# A nanobody against a helical site on a fungal phosphoglycerate mutase family protein

A tryptophan flanked by lysines marks one end of this site on a phosphoglycerate mutase family protein from Aspergillaceae. Beside it runs a helix whose glycines and hydrophobic residues lie among acidic side chains. The binder is a 113-residue nanobody. All structures are predicted, and every binding outcome is computed from their interfaces rather than measured.

Target sequence: MGWFSDDSDQADAYNQVTQSPHKAELSHELLGAAASYEAMKAYEKHCAANGKPDTHAEAKELISGFAGVFLDRVIETKGLDYIDKKKAWREAQNHVEELVAEDNY

Starting nanobody: QVQLVESGGGLVQPGRSLRLSCAASGYSISYFNMAWYRQAPGKQRELVASITTSDVTDYADSVKGRFTISRDNGKNTVYLQMNSLKPEDTAVYYCNVEYTNYWGQGTQVTVSS

Predicted structure:
Amino acid sequence: MGWFSDDSDQADAYNQVTQSPHKAELSHELLGAAASYEAMKAYEKHCAANGKPDTHAEAKELISGFAGVFLDRVIETKGLDYIDKKKAWREAQNHVEELVAEDNY
Amino acid sequence: QVQLVESGGGLVQPGRSLRLSCAASGYSISYFNMAWYRQAPGKQRELVASITTSDVTDYADSVKGRFTISRDNGKNTVYLQMNSLKPEDTAVYYCNVEYTNYWGQGTQVTVSS
């Protein structure tokens, strides 16, 4: 399984997003990277409890769901009304897709 | 493997109630946002209700005040309580893990006199 390191760009994005103030100006790319980091952490906890899924497609779907949960929570709690949720989620998927593909090769 | 199995559909008279269940396996629903969709013949699938991991709910205007989405994390199950049913609620109802392509196979709800 792939895992973003604590000093990765994705971990840095997560810290920037979570430490940002209410109504901060955050980019879709930053939110996507942050969401991918949190999603992979959530996925690891899920796999520890439930086992690793059998296929790349299942892993990707689970991680995509976790990323969506993070984005919904952050947009609501930080008041990010200007953010296109689909665009931020697609940015997160790009990070996740590369990592899951590497894990399967 | 992630699976969603809906149940509780049926034929009911207008004004009556049904409770749909979506039993999940292969993952814990406590970590995901969950939704109910419905699709009537010849129509597009439409969102009915959603519930977040923090139990924040949202509803389509056509069902507000009549339908209630809830979850029981201990049973790994999401519910849709449908009160005051109308003929226009007739559809196949689907459970979905939001932001994923995980869908149940659906349960038919038919409301007719």
């Amino acid at each position: 399984m792939g895992w973003f390191s604590d000093d990765s760009d994705q971990a840095d994005a997560y810290n920037q997003v979570t430490q940002s103030p209410h109504k901060a100006e955050l980019s879709h790319e930053l939110l996507g990277a942050a969401a991918s980091y949190e999603a992979m952490k959530a996925y690891e906890k899920h796999c520890a409890a439930n086992g690793k899924p059998d296929t790349h497609a299942e892993a990707k779907e689970l991680i995509s769901g976790f990323a969506g949960v993070f984005l919904d929570r952050v947009i609501e709690t930080k008041g990010l009304d200007y953010i296109d949720k689909k665009k931020a989620w697609r940015e997160a998927q790009n990070h996740v897709e590369e990592l899951v593909a590497e894990d399967n090769y | 493997q992630v699976q969603l199995v809906e149940s509780g559909g049926g034929l009911v008279q207008p004004g009556r109630s049904l409770r749909l269940s979506c039993a999940a396996s292969g993952y814990s629903i406590s970590y995901f946002n969950m939704a109910w969709y419905r699709q009537a013949p010849g129509k597009q699938r439409e969102l009915v209700a959603s519930i977040t991991t923090s139990d924040v709910t949202d509803y389509a205007d056509s069902v507000k005040g009549r339908f209630t989405i809830s979850r029981d994390n201990g049973k790994n199950t999401v519910y849709l309580q449908m009160n005051s049913l109308k003929p226009e609620d007739t559809a196949v109802y689907y459970c979905n893990v939001e932001y994923t392509n995980y869908w149940g196979q659906g349960t038919q709800v038919t409301v007719s006199s």

Numbering is sequential along each chain, with no antibody scheme applied. Every mutation is in the binder and is made on the running best, which is initially the starting design.

## Loop contacts with V69, E61 and D72

The N33W mutant, altered in CDR1, shows a large loss in predicted binding relative to the running best. Binder N33 packs against target V69 and hydrogen-bonds to target D72. The mutant cannot be placed reliably, so its contacts are unknown, but an indole is probably too bulky for a spot that suits a small amide.

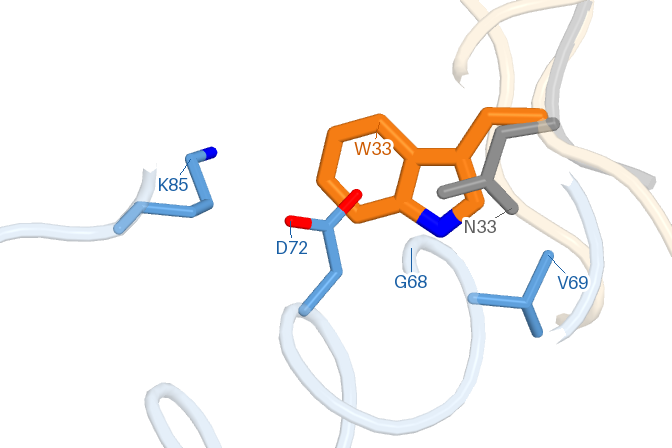
N33W, laid onto the earlier design's pose near target V69 and D72, with the old side chain gray, the new one orange and target residues blue. These views use one predicted model apiece and draw its polar contacts as dashes; the text goes by what most predictions agree on, which may be fewer bonds.

T53V in CDR2 is predicted to be about equivalent to the running best, and is not kept. Threonine and valine have nearly the same shape, and both rest on target V69. The threonine hydroxyl appears to add little.

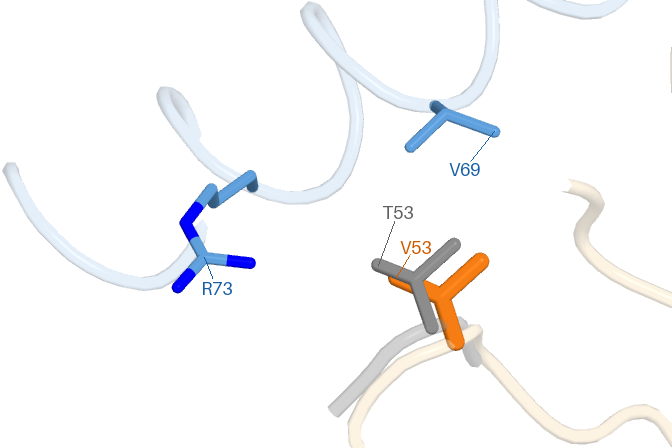
T53V beside target V69 and R73.

The effect of T100S in CDR3 is a reduction in predicted binding. Binder T100 lies against target E61, while the serine mutant has no dependable pose. The missing methyl group may supply packing or help hold the loop in shape.

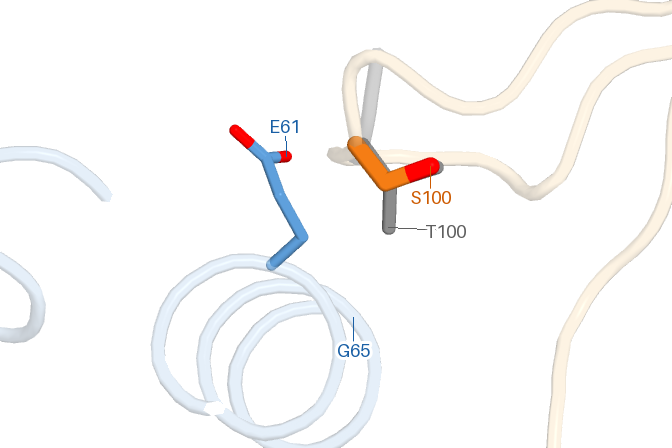
T100S with target E61 and G65.

With T53F, predicted affinity falls steeply. The threonine's contact with target V69 gives way to an uncertain docking arrangement. Since valine is tolerated here, the size of the ring is a likelier problem than its hydrophobicity.

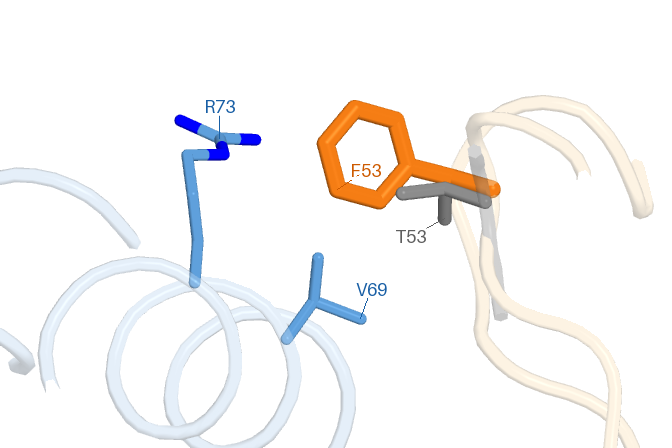
T53F near target V69 and R73.

For Y99N in CDR3, the result is a loss in computed binding. Binder Y99 covers target G68, D72 and W89 and hydrogen-bonds to D72, whereas the mutant does not settle convincingly on the site. Asparagine can donate a hydrogen bond, but it probably lacks the reach and flat surface to fill the space over the glycine.

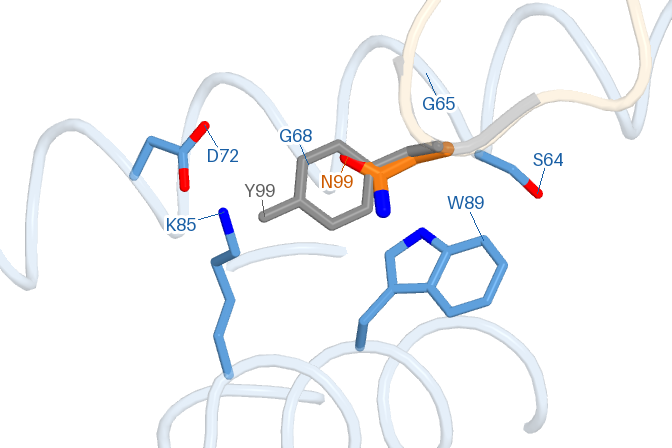
Y99N among target G68, D72, K85 and W89.

## The surface around L62 and H46

F32Y in CDR1 is predicted to bind more weakly than the running best. Binder F32 sits on a nonpolar patch formed by target L62, G65 and F66. No trustworthy pose emerges for the tyrosine, whose hydroxyl may be costly to bury there.

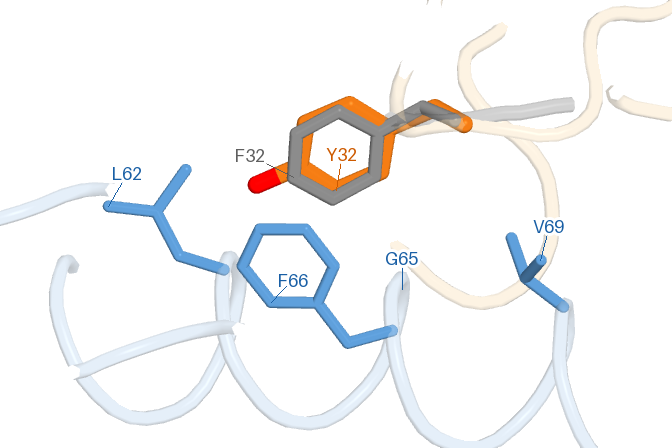
F32Y over target L62, G65 and F66.

The effect of Y102E in CDR3 is a drop in modelled binding. Binder Y102 packs on target E61 and L62 and hydrogen-bonds to the backbone of target E58. The mutant's placement is unresolved, but replacing a ring with a carboxylate next to these glutamates plausibly both removes packing and adds repulsion.

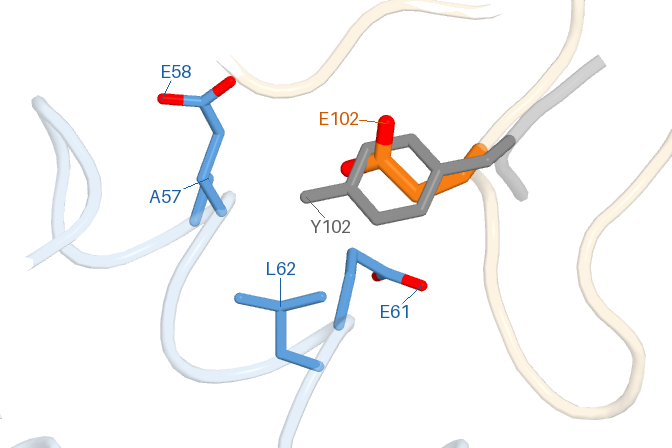
Y102E near target E58, E61 and L62.

With Y27T in CDR1, predicted affinity rises. Binder Y27 only grazes target H46 and N50, whereas T27 forms a hydrogen bond to H46. A short polar side chain seems to fit this edge better than a large ring making little contact. This mutant becomes the running best.

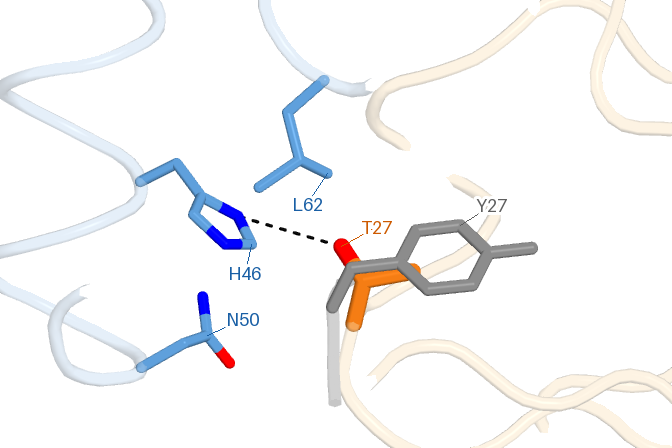
Y27T with target H46, N50 and L62.

## The aromatic residues of the loops

Y99F gives a loss in predicted binding relative to the running best. The new ring still packs on target G68 and W89, reaches K85, and makes a hydrogen bond from its backbone to target S64. However, the tyrosine's packing and hydrogen bond with target D72 are gone. Together with Y99N, this suggests that position 99 needs both a large ring and a hydrogen-bond donor.

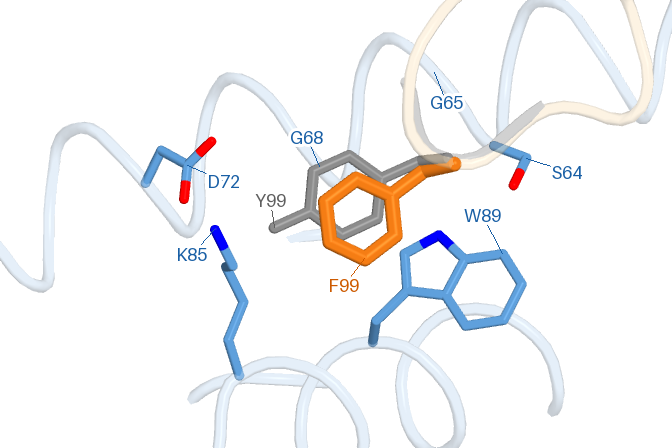
Y99F with target S64, G68, D72, K85 and W89.

Y102F is predicted to bind more strongly than the running best, and takes its place. In the Y27T background, binder Y102 packs on target E61 and L62 and no longer shows its hydrogen bond to E58. F102 keeps that packing and extends it to E58, while the backbone of binder framework residue V2 gains a hydrogen bond to E58. Removing an apparently unused hydroxyl may let the ring and the nanobody's N-terminus settle closer.

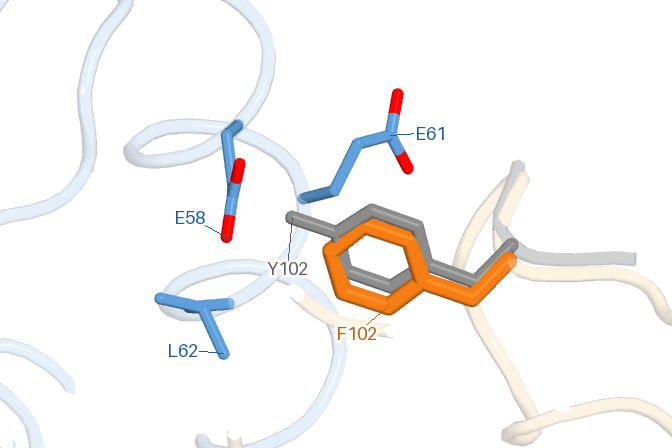
Y102F against target E58, E61 and L62.

The effect of Y31P + Y99W on predicted binding is a large improvement, and both mutations are carried forward. In CDR1, binder P31 packs on target F66, as the tyrosine did. W99 retains the hydrogen bond to target D72 and the packing on G68 and W89, and adds packing on K85 and K86, though it no longer packs on D72. Elsewhere, binder V2 gains packing on target E58, and binder T53 loses contact with V69.

An indole offers an NH donor and a broad face for the aliphatic parts of the lysines, while proline may stiffen CDR1. Neither mutation is tested alone, so the gain belongs to the pair.

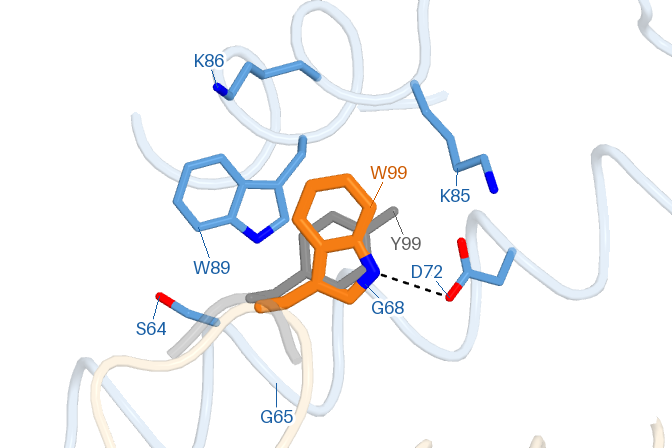
Y99W among target G68, D72, K85, K86 and W89.

## Acidic residues on the binder

With E98M in CDR3, predicted affinity stays about where it was, and the running best is unchanged. Binder E98 lies close to the like charge of target D72, while M98 only brushes target G65. Relieving that repulsion might be expected to help, and the contacts do not explain why it does not.

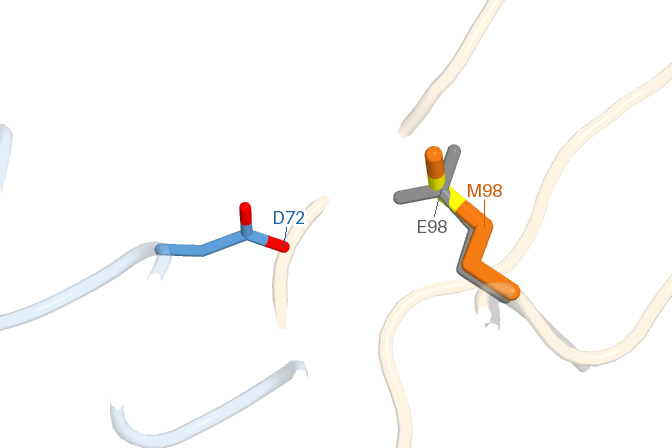
E98M near target D72.

D55G in CDR2 reaches approximate parity with the running best in computed binding, and is not adopted. Neither the aspartate nor the glycine touches the target consistently, which fits a position outside the interface.

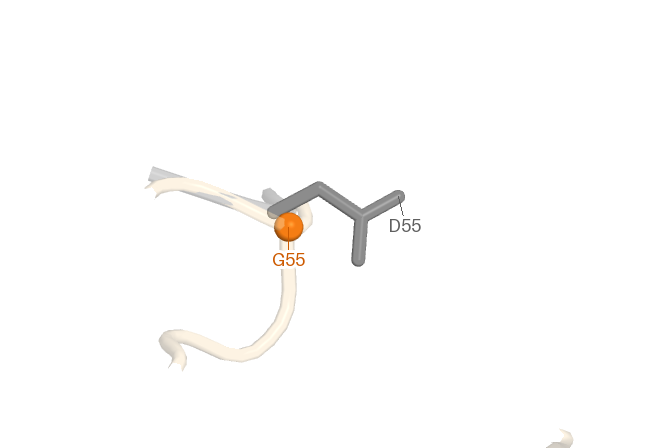
D55G, with no target residue close enough to be drawn.

## Along the glycine-bearing helix

W99Y + T100S is predicted to be much weaker than the running best. Binder Y99 contacts target G68, D72 and W89 and keeps the D72 hydrogen bond, but gives up the tryptophan's packing on K85 and K86. S100 packs on target E61 as threonine does. New packing of binder T53 on target V69 and of binder N101 on target E61 does not compensate. The lost lysine contacts may matter, but T100S is unfavorable by itself in the starting design, so the loss cannot be assigned to W99Y alone.

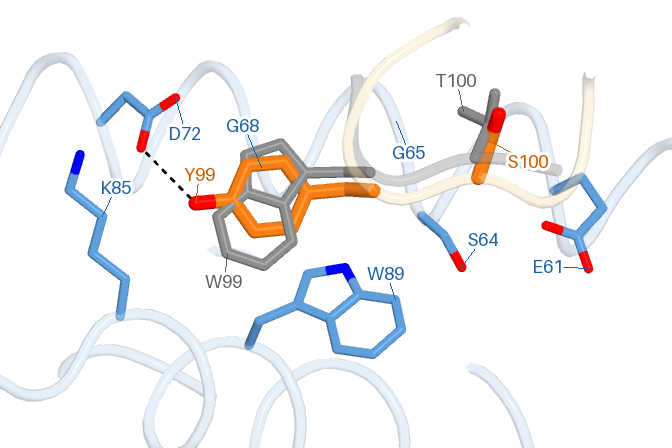
W99Y + T100S with target E61, G68, D72, K85 and W89.

The effect of F32Y, now made on the current running best, is a large reduction in predicted binding. The tyrosine preserves the phenylalanine's packing on target L62, G65 and F66 and adds a hydrogen bond to the L62 backbone. That backbone is probably already satisfied within its helix, so the extra bond may not repay the cost of burying a hydroxyl. The direction agrees with the earlier F32Y mutant.

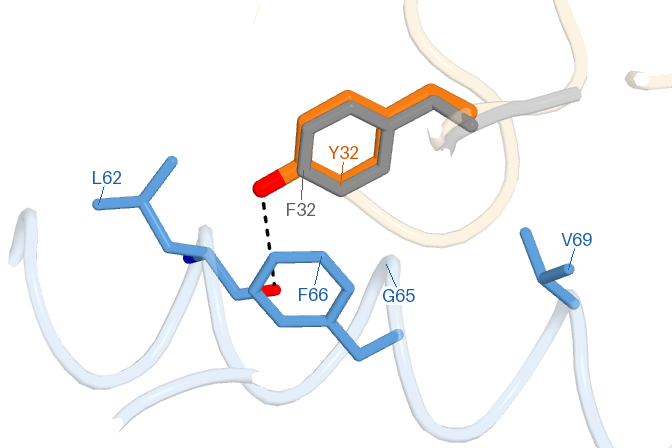
F32Y against target L62, G65 and F66.

With N33R + T100V, predicted affinity falls sharply. Binder N33 normally contacts target V69 and D72, and binder T100 contacts target E61, but the double mutant yields no credible complex. Arginine could in principle pair with D72, yet may be too long for the space, and valine removes a hydroxyl beside an acidic residue. Their contributions cannot be separated.

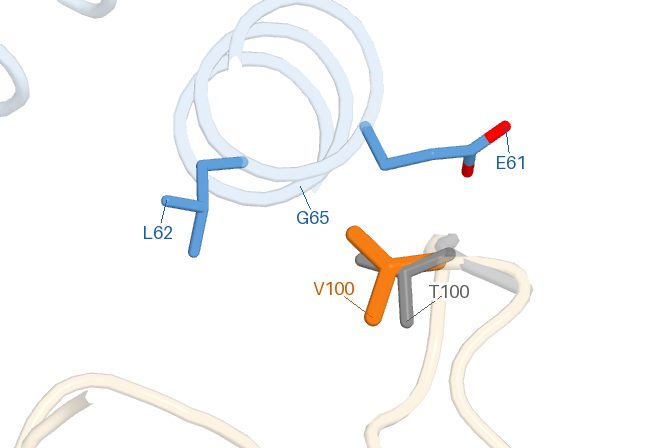
T100V near target E61, L62 and G65.

## The resulting complex

The overall best design is Y27T + Y31P + Y99W + Y102F. It is predicted to bind far better than the starting nanobody, and its interface is modelled with confidence.

Final nanobody: QVQLVESGGGLVQPGRSLRLSCAASGTSISPFNMAWYRQAPGKQRELVASITTSDVTDYADSVKGRFTISRDNGKNTVYLQMNSLKPEDTAVYYCNVEWTNFWGQGTQVTVSS

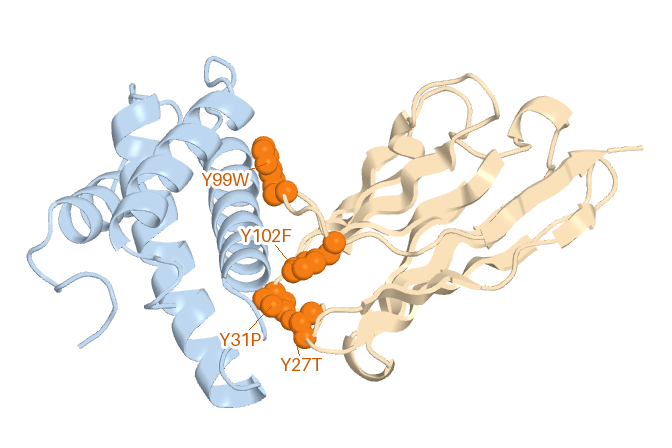
The whole final complex, with the target pale blue, the binder pale orange and the side chains that differ from the start as orange spheres.

## What the target wants from a binder

The predictions favor aromatic rings along the target helix from E58 to D72, each matched to its surroundings. Binder position 32 favors phenylalanine over target L62, G65 and F66. Position 102 also favors phenylalanine, against target E58, E61 and L62. Position 99 favors a large ring that can donate a hydrogen bond to target D72. The best design uses tryptophan, which spans target G68, K85, K86 and W89, together with proline at binder position 31 against target F66.

Small polar residues complete the interface: binder N33 bonds to target D72, and binder T100 packs on target E61. The backbones of binder N101 and V2 bond to target E61 and E58, respectively. Threonine is preferred to tyrosine at binder position 27, although its bond to target H46 is not among the final model's contacts. The tested changes at binder positions 55 and 98, and valine at 53, make little difference.

The predictions argue against bulky side chains at binder positions 33 and 53, a ring hydroxyl at 32 or 102, and a negative charge at 102. They also disfavor shortening T100 to serine, or removing either the ring or the donor at position 99.